Client: How does a small helical binder grip a surface where greasy side chains lie among arginines and exposed backbone? My target is an AAA domain-containing protein from Sedimenticola.

Target sequence: MYSIAVFNDQKSAGKTATTINLGHALSLAGYPVTLVDLDSAGDLSSGLGLFRPPTQGIDQVLQGTATLDSVTISTRDTLHLIPAGAGLAEFEREQPSESESGLRLRQAITGETPDQSVMIFDCPSRSGALTANLLLGVNMVLMPVPGDDEGAAALPRLLETIRQFRSARERPLDYAVLMNRIPQRRRLTGPAASKFCSLAPDHFLRSVICQSDLIDRARSAGRTVFEYRPNSRSAEDFRLLAQELVKRMGQTDG

Starting minibinder: GLSEKDKKFYKDVDADIKDILKEMLKDVDLKAMSDDEKAALGKKLIKQVARFMIIISRDDDPNVEEKEEIIRKLTGQAFVDVVKEALDDDDD

Backbone model:
Amino acid sequence: MYSIAVFNDQKSAGKTATTINLGHALSLAGYPVTLVDLDSAGDLSSGLGLFRPPTQGIDQVLQGTATLDSVTISTRDTLHLIPAGAGLAEFEREQPSESESGLRLRQAITGETPDQSVMIFDCPSRSGALTANLLLGVNMVLMPVPGDDEGAAALPRLLETIRQFRSARERPLDYAVLMNRIPQRRRLTGPAASKFCSLAPDHFLRSVICQSDLIDRARSAGRTVFEYRPNSRSAEDFRLLAQELVKRMGQTDG
Amino acid sequence: GLSEKDKKFYKDVDADIKDILKEMLKDVDLKAMSDDEKAALGKKLIKQVARFMIIISRDDDPNVEEKEEIIRKLTGQAFVDVVKEALDDDDD
């Protein structure tokens, strides 16, 4: 199992849409994928068309009463979901230093036997024990960052967070920035562009996700971009993202 | 040669590169820097800006490696032009 945390502390960064569409792209490429909803709002579940998700999910793992496998449900061929569960909201308020539930999450991730499967966590925006233990336990952090002034302003804080967690781990942490909502006309200039250029573009993926209303419309309909408009630019963007991450996952096995 | 579409594309890319470099250099006192310091800054900024422009200019062009090399060359020349313009403007 290769684990990915989709992380940004900004609510509107595109974490849920990235989780859904990257997950489906990897599944279509032949990888067994499990998506994990760590936000009590349940946006991951509804974005996959599960508008009445089960009341039991990752909250049971956090309680210590279930395994990851026992709360996993199928949503598409080779694509699976662990829903938030009705009890998740109580764990979102826990502090890192006091969290037995966060430690259970980290142990569940790090205790998995290596295989070809991928697990992708849709991280909550709030800092807390769940996020901290993901960043201590996952193989990779993927950071969608909007291509605008707010995204550029947030990026130094995100990179500092990653630096701190990398220094706290014995195992390596891979990380990458995914530029999101890039205008198709490429008029990303001025202070935002200069800040992105100065902040370590070597950690930026070659793949970008172009701005498109299609992505949100698909999610509102409970469909991935591959189901909603399979020949769209958005579907191609996520397909290329999956291809790039597959190569990256293969390099870390050495 | 380049097509008229390609010529316009690279003209727009060159303008965008110069705008980014001017913004990155706006608070840098270039006259206070030695030639070695300017060269080291140039090496760093050219790498950063060229990589960024390659990333955001991605499309399904079958000549992607040629396009990347042209962007790198444009970025190098744009840095020289922006630095020269900034040093000349201080003389006026």

Consultant: It has to bury nonpolar surface while leaving polar groups with partners or water. Every structure and change in binding discussed here is computed rather than measured. The binder has 92 residues, and all the higher-numbered residues we discuss are the target's.

Client: Does asparagine in place of Glu23 improve or worsen binding?

Consultant: Neither; the prediction looks neutral. Glu23, on the binder's first helix, rests against the target's Pro191 and Ser194. The shorter, uncharged asparagine only grazes Gly190 and Ser194, which suggests that the original contact contributes little. Glu23 stays.

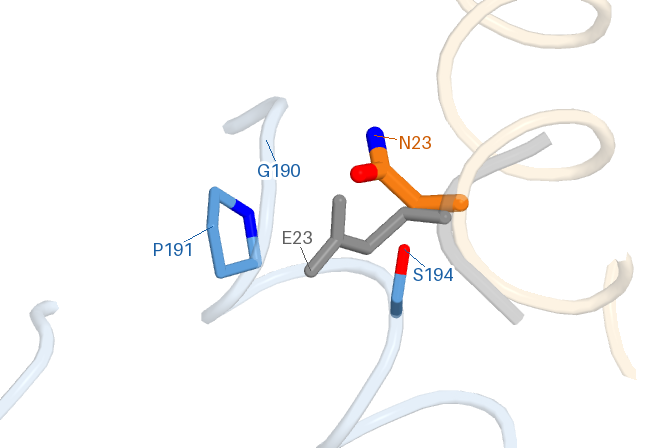
Asparagine in place of Glu23, with the old side chain gray, the new one orange, and target Gly190, Pro191 and Ser194 blue. These views use one predicted model apiece and draw its polar contacts as dashes; the text follows the consensus of the predictions, so the two can differ.

Client: With tyrosine in place of Glu23 and glutamate in place of Gln48, does the mutant bind more or less avidly?

Consultant: Less avidly, by prediction, so both are dropped. Gln48, on the second helix, lies against target Cys197 and Pro201. The mutant cannot be placed reliably on the target, so its contacts offer no explanation, and neither substitution can be singled out.

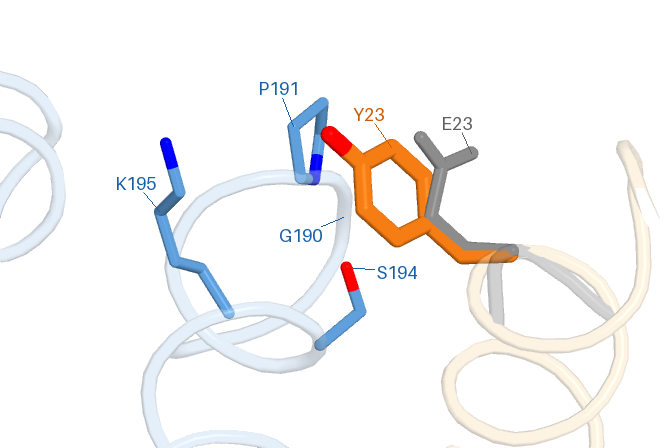
Tyrosine in place of Glu23, laid onto the earlier design's pose, with target Gly190, Pro191, Ser194 and Lys195.

Client: If I built the mutant with threonine in place of Asp60, would it beat the starting design?

Consultant: Most likely, according to the predictions, and it becomes the best design so far. Asp60 sits in a binder loop near target Glu236, and both are negative. Neutral threonine touches that glutamate instead. Relief of repulsion is a tentative reading for this particular design, since contacts shift elsewhere too.

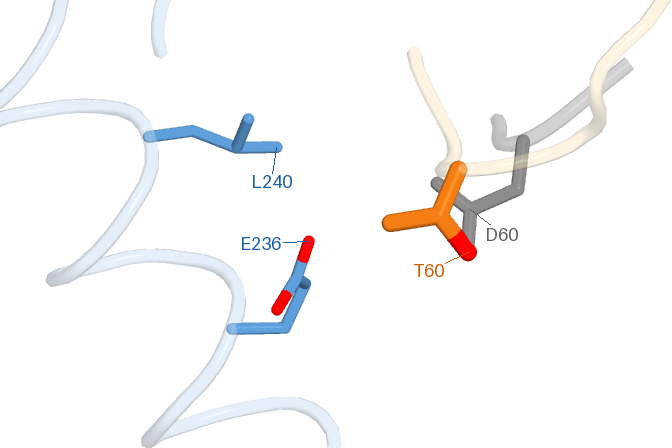
Threonine in place of Asp60, with target Glu236 and Leu240.

Client: Where does a mutant with serine in place of Ala50 and phenylalanine in place of Arg51 land against that?

Consultant: Above it in predicted binding, and both are carried forward. Both sit on the second helix, where position 50 has no lasting target contact before or after. Arg51 hydrogen-bonds to the backbone of target Phe204 but brings its positive charge near Arg206. Phenylalanine gives up that bond, keeps contact with Ala200 and Pro201, and lies against Phe204 and Arg206. A neutral ring plausibly suits this patch, covering it without repulsion.

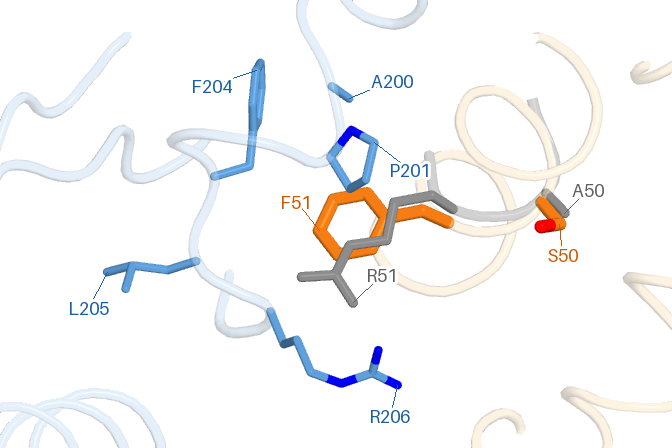
Phenylalanine in place of Arg51 and serine in place of Ala50, with target Ala200, Pro201, Phe204 and Arg206.

Client: Would I regret ordering arginine in place of Phe51?

Consultant: Probably; predicted binding gets far worse. Arginine hydrogen-bonds to the backbone of target Pro201 and Phe204, but the ring's packing is lost and the like charge near Arg206 returns. Because Ser50 remains, this mutant isolates the value of Phe51, which stays.

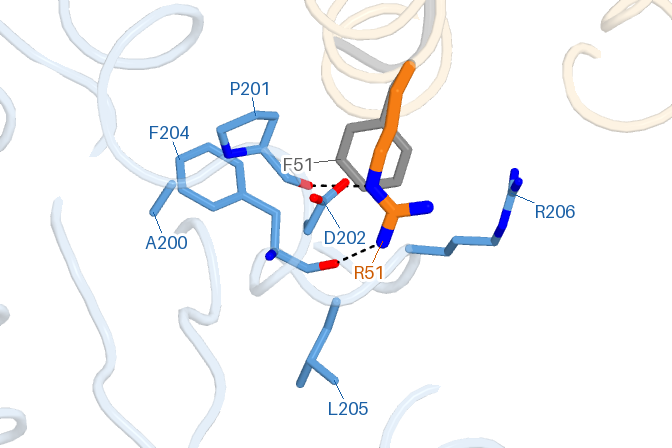
Arginine in place of Phe51, with target Pro201, Phe204 and Arg206.

Client: Do tyrosine in place of Phe52 and valine in place of Ile54 help or hurt?

Consultant: They hurt predicted binding greatly and are discarded. Phe52, on the second helix, nestles among target Leu188, Ala193, Phe196 and Cys197. Tyrosine loses the Ala193 contact, while position 54 only brushes Arg206 either way. A hydroxyl may be costly in so nonpolar a spot, though the paired substitution leaves the cause open.

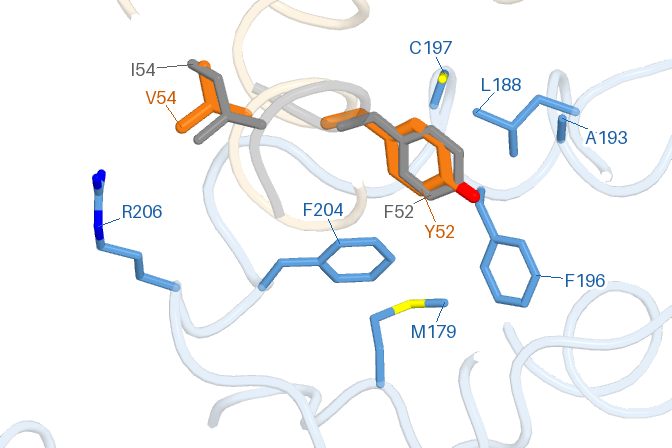
Tyrosine in place of Phe52 and valine in place of Ile54, with target Leu188, Ala193, Phe196, Cys197 and Arg206.

Client: Is binding tighter or weaker with isoleucine in place of Phe51 and alanine in place of Ser57?

Consultant: Far weaker, as modelled, so neither is kept. Isoleucine reaches only Pro201 of the target patch that the ring covers. Alanine, further along the helix, loses serine's faint contact with Arg187. I infer that being greasy is not enough at position 51, although the alanine may share the blame.

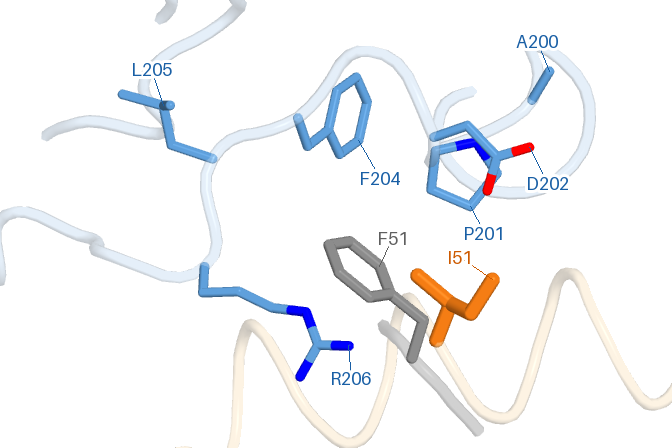
Isoleucine in place of Phe51, with target Ala200, Pro201, Phe204 and Arg206.

Client: Would leucine in place of Ile56 beat the best design so far?

Consultant: Probably not; it is predicted to fall short. Ile56, on the second helix, meets target Ile182, Arg187 and Leu188, and leucine loses Arg187. The two side chains are the same size but branch differently, so shape seems to matter here. Ile56 stays.

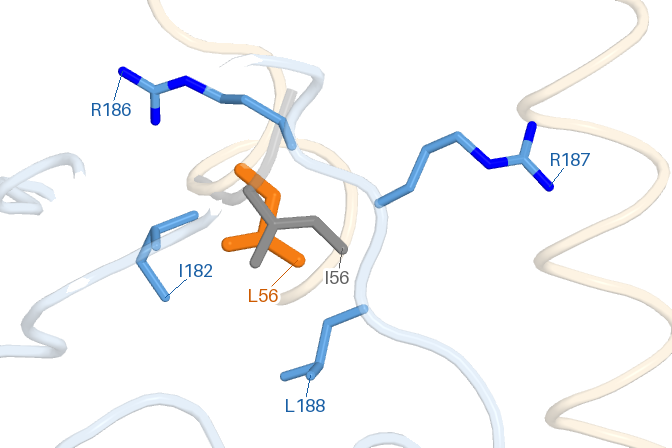
Leucine in place of Ile56, with target Ile182, Arg187 and Leu188.

Client: Where do phenylalanine in place of Ile55 and phenylalanine in place of Asp59 leave us?

Consultant: Far below the best design so far, in the predictions. On the second helix, Phe55 keeps isoleucine's contacts with target Arg206 and Val208 and adds Met179. In the loop, Phe59 gains Ile182 and Val208 but forfeits aspartate's hydrogen bond to Gln184 and salt bridge to Arg233. The added nonpolar contact may not repay those losses, or the rings may crowd the interface. Both are dropped.

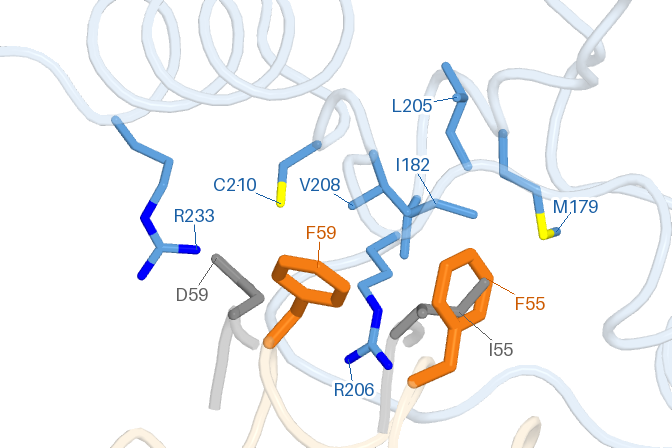
Phenylalanine in place of both Asp59 and Ile55, with target Met179, Ile182, Arg206, Val208 and Arg233.

Client: Is aspartate in place of Thr60 something I'd regret?

Consultant: No, predicted binding improves, and this becomes the best design so far. By now Thr60 only skims target Gln184 and Arg187, and the restored aspartate has no steady partner. The contacts don't explain the gain. Each residue wins in a different background, so repulsion from Glu236 cannot be a general rule for this position.

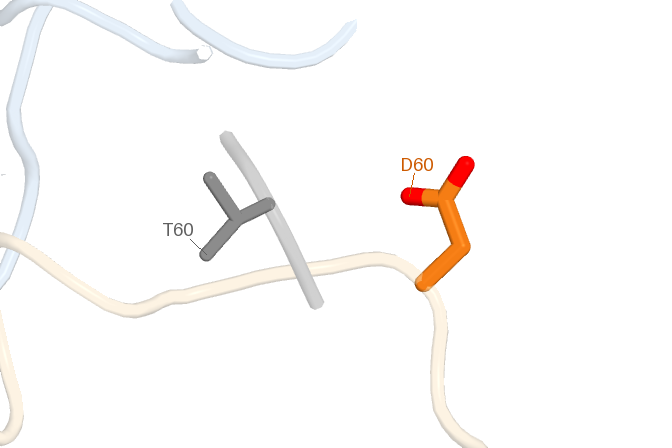
Aspartate in place of Thr60, with the old binder laid onto the new pose and no target residue close enough to draw.

Client: Do histidine in place of Lys47 and glutamine in place of Arg58 improve or worsen things?

Consultant: They worsen predicted binding and are left behind. His47, on the second helix, touches target Pro201 as lysine does. In the loop, Arg58 hardly reaches Arg233, whereas Gln58 meets Val208, hydrogen-bonds to the backbone of Arg206, and bonds to Arg233 through its own backbone. However, binder Glu23, Met24 and Gln48 lose contacts, perhaps outweighing those gains.

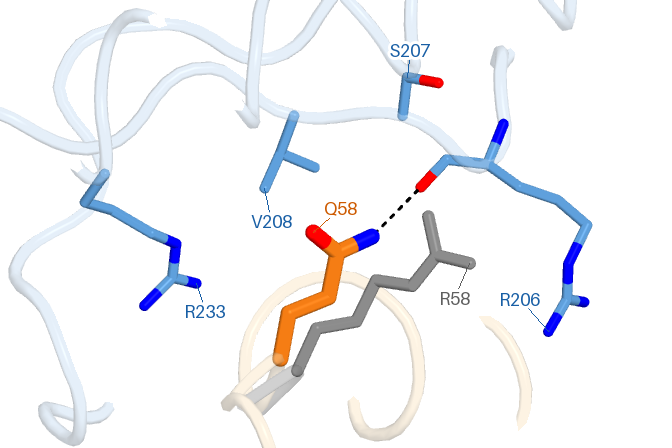
Glutamine in place of Arg58, with target Arg206, Val208 and Arg233.

Client: Does a mutant with histidine in place of Val13 and glutamine in place of Asp16 bind more or less avidly?

Consultant: Far less avidly, by computation. On the first helix, Val13 leans on target Arg187, while Asp16 forms a salt bridge with it and touches Thr189. Histidine offers Arg187 a hydrogen bond, but glutamine merely rests against it and loses Thr189. Neutral partners may be a poor exchange for the charge pair. Neither is kept.

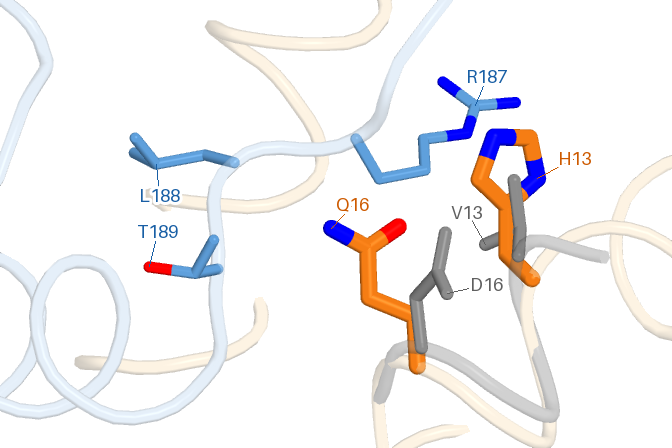
Glutamine in place of Asp16 and histidine in place of Val13, with target Arg187, Leu188 and Thr189.

Client: Suppose I built leucine in place of Phe9 with tyrosine in place of Val49. Would that come out ahead?

Consultant: Probably not; it is expected to fall far short, so both are dropped. Leucine loses the slight contact between Phe9, on the first helix, and target Arg187. Tyr49, on the second, touches Cys197 just as valine does. Its bulk might shift the binder, since Asp16, Glu23 and Lys47 lose contacts, but the local contacts don't settle the cause.

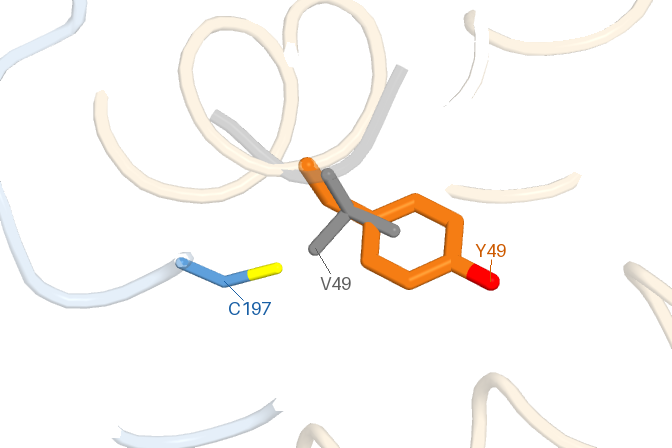
Tyrosine in place of Val49, with target Cys197.

Client: Where does glutamine in place of Met53, together with methionine in place of Ile56, land?

Consultant: Far below the best design so far in predicted binding, and neither carries forward. Position 53, on the second helix, trades a glancing contact with target Arg187 for one with Leu188. Met56 keeps Ile182 and reaches Met179 and Leu188, but loses Arg187. Leucine at 56 loses it too, hinting that isoleucine's fit against this arginine matters.

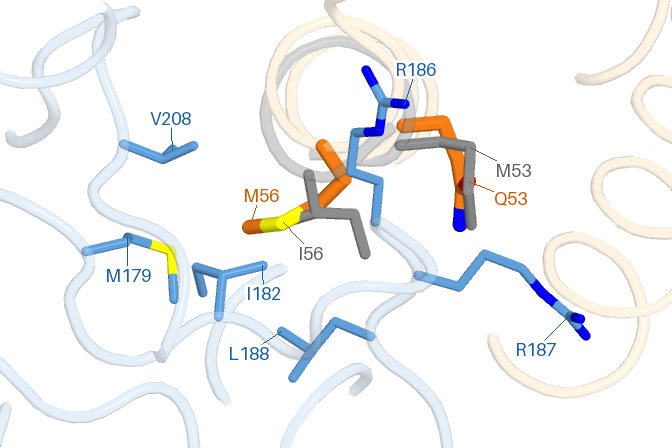
Methionine in place of Ile56 and glutamine in place of Met53, with target Met179, Ile182, Arg187 and Leu188.

Client: Would I regret tyrosine in place of Asp16?

Consultant: Probably; modelled binding gets worse, so Asp16 stays. Tyrosine lies against target Arg187 and hydrogen-bonds to the backbone of Leu188, but gives up the salt bridge and the Thr189 contact. As a lone substitution, it strengthens the inference that a negative charge is useful here.

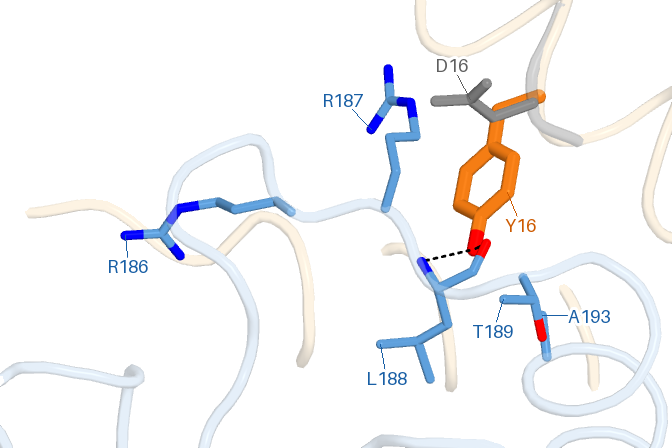
Tyrosine in place of Asp16, with target Arg187, Leu188 and Thr189.

Client: Which design is best overall?

Consultant: The one with serine in place of Ala50 and phenylalanine in place of Arg51, with position 60 back at aspartate. It is predicted to bind far better than the start, and its interface is modelled with confidence.

Final sequence: GLSEKDKKFYKDVDADIKDILKEMLKDVDLKAMSDDEKAALGKKLIKQVSFFMIIISRDDDPNVEEKEEIIRKLTGQAFVDVVKEALDDDDD

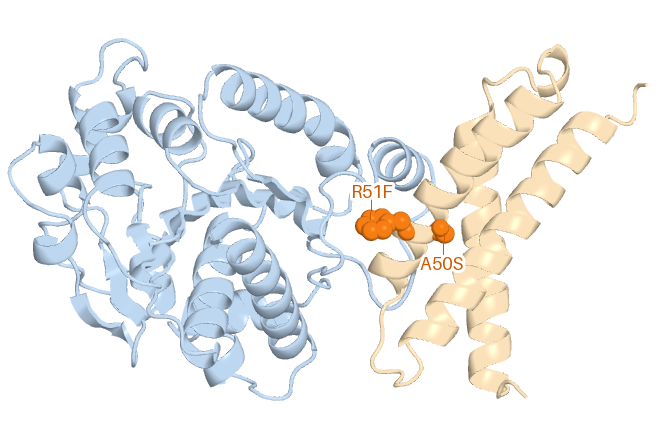
The final complex, with the target pale blue, the binder pale orange, and the changed side chains, Ser50 and Phe51, as orange spheres.

Client: So what does this target want from a binder?

Consultant: The predictions favor two phenylalanines on the second helix: Phe51 over target Ala200, Pro201 and Phe204, and Phe52 among Leu188, Ala193, Phe196 and Cys197. They also favor isoleucine at 56, against Ile182 and Arg187, and aspartate at 16 to pair with that arginine. Around these, binder Met24 and Val49 cover Cys197, Gln48 hydrogen-bonds to the target's backbone, and Glu68 pairs with Arg206, though their separate contributions are untested.

Single substitutions argue against arginine at 51, leucine at 56 and tyrosine at 16. Paired ones caution, less firmly, against a hydroxyl on the ring at 52 or large rings at 49, 55 and 59. Overall, the predictions favor keeping the close nonpolar fit and the charge pair with Arg187 over adding contacts at their expense.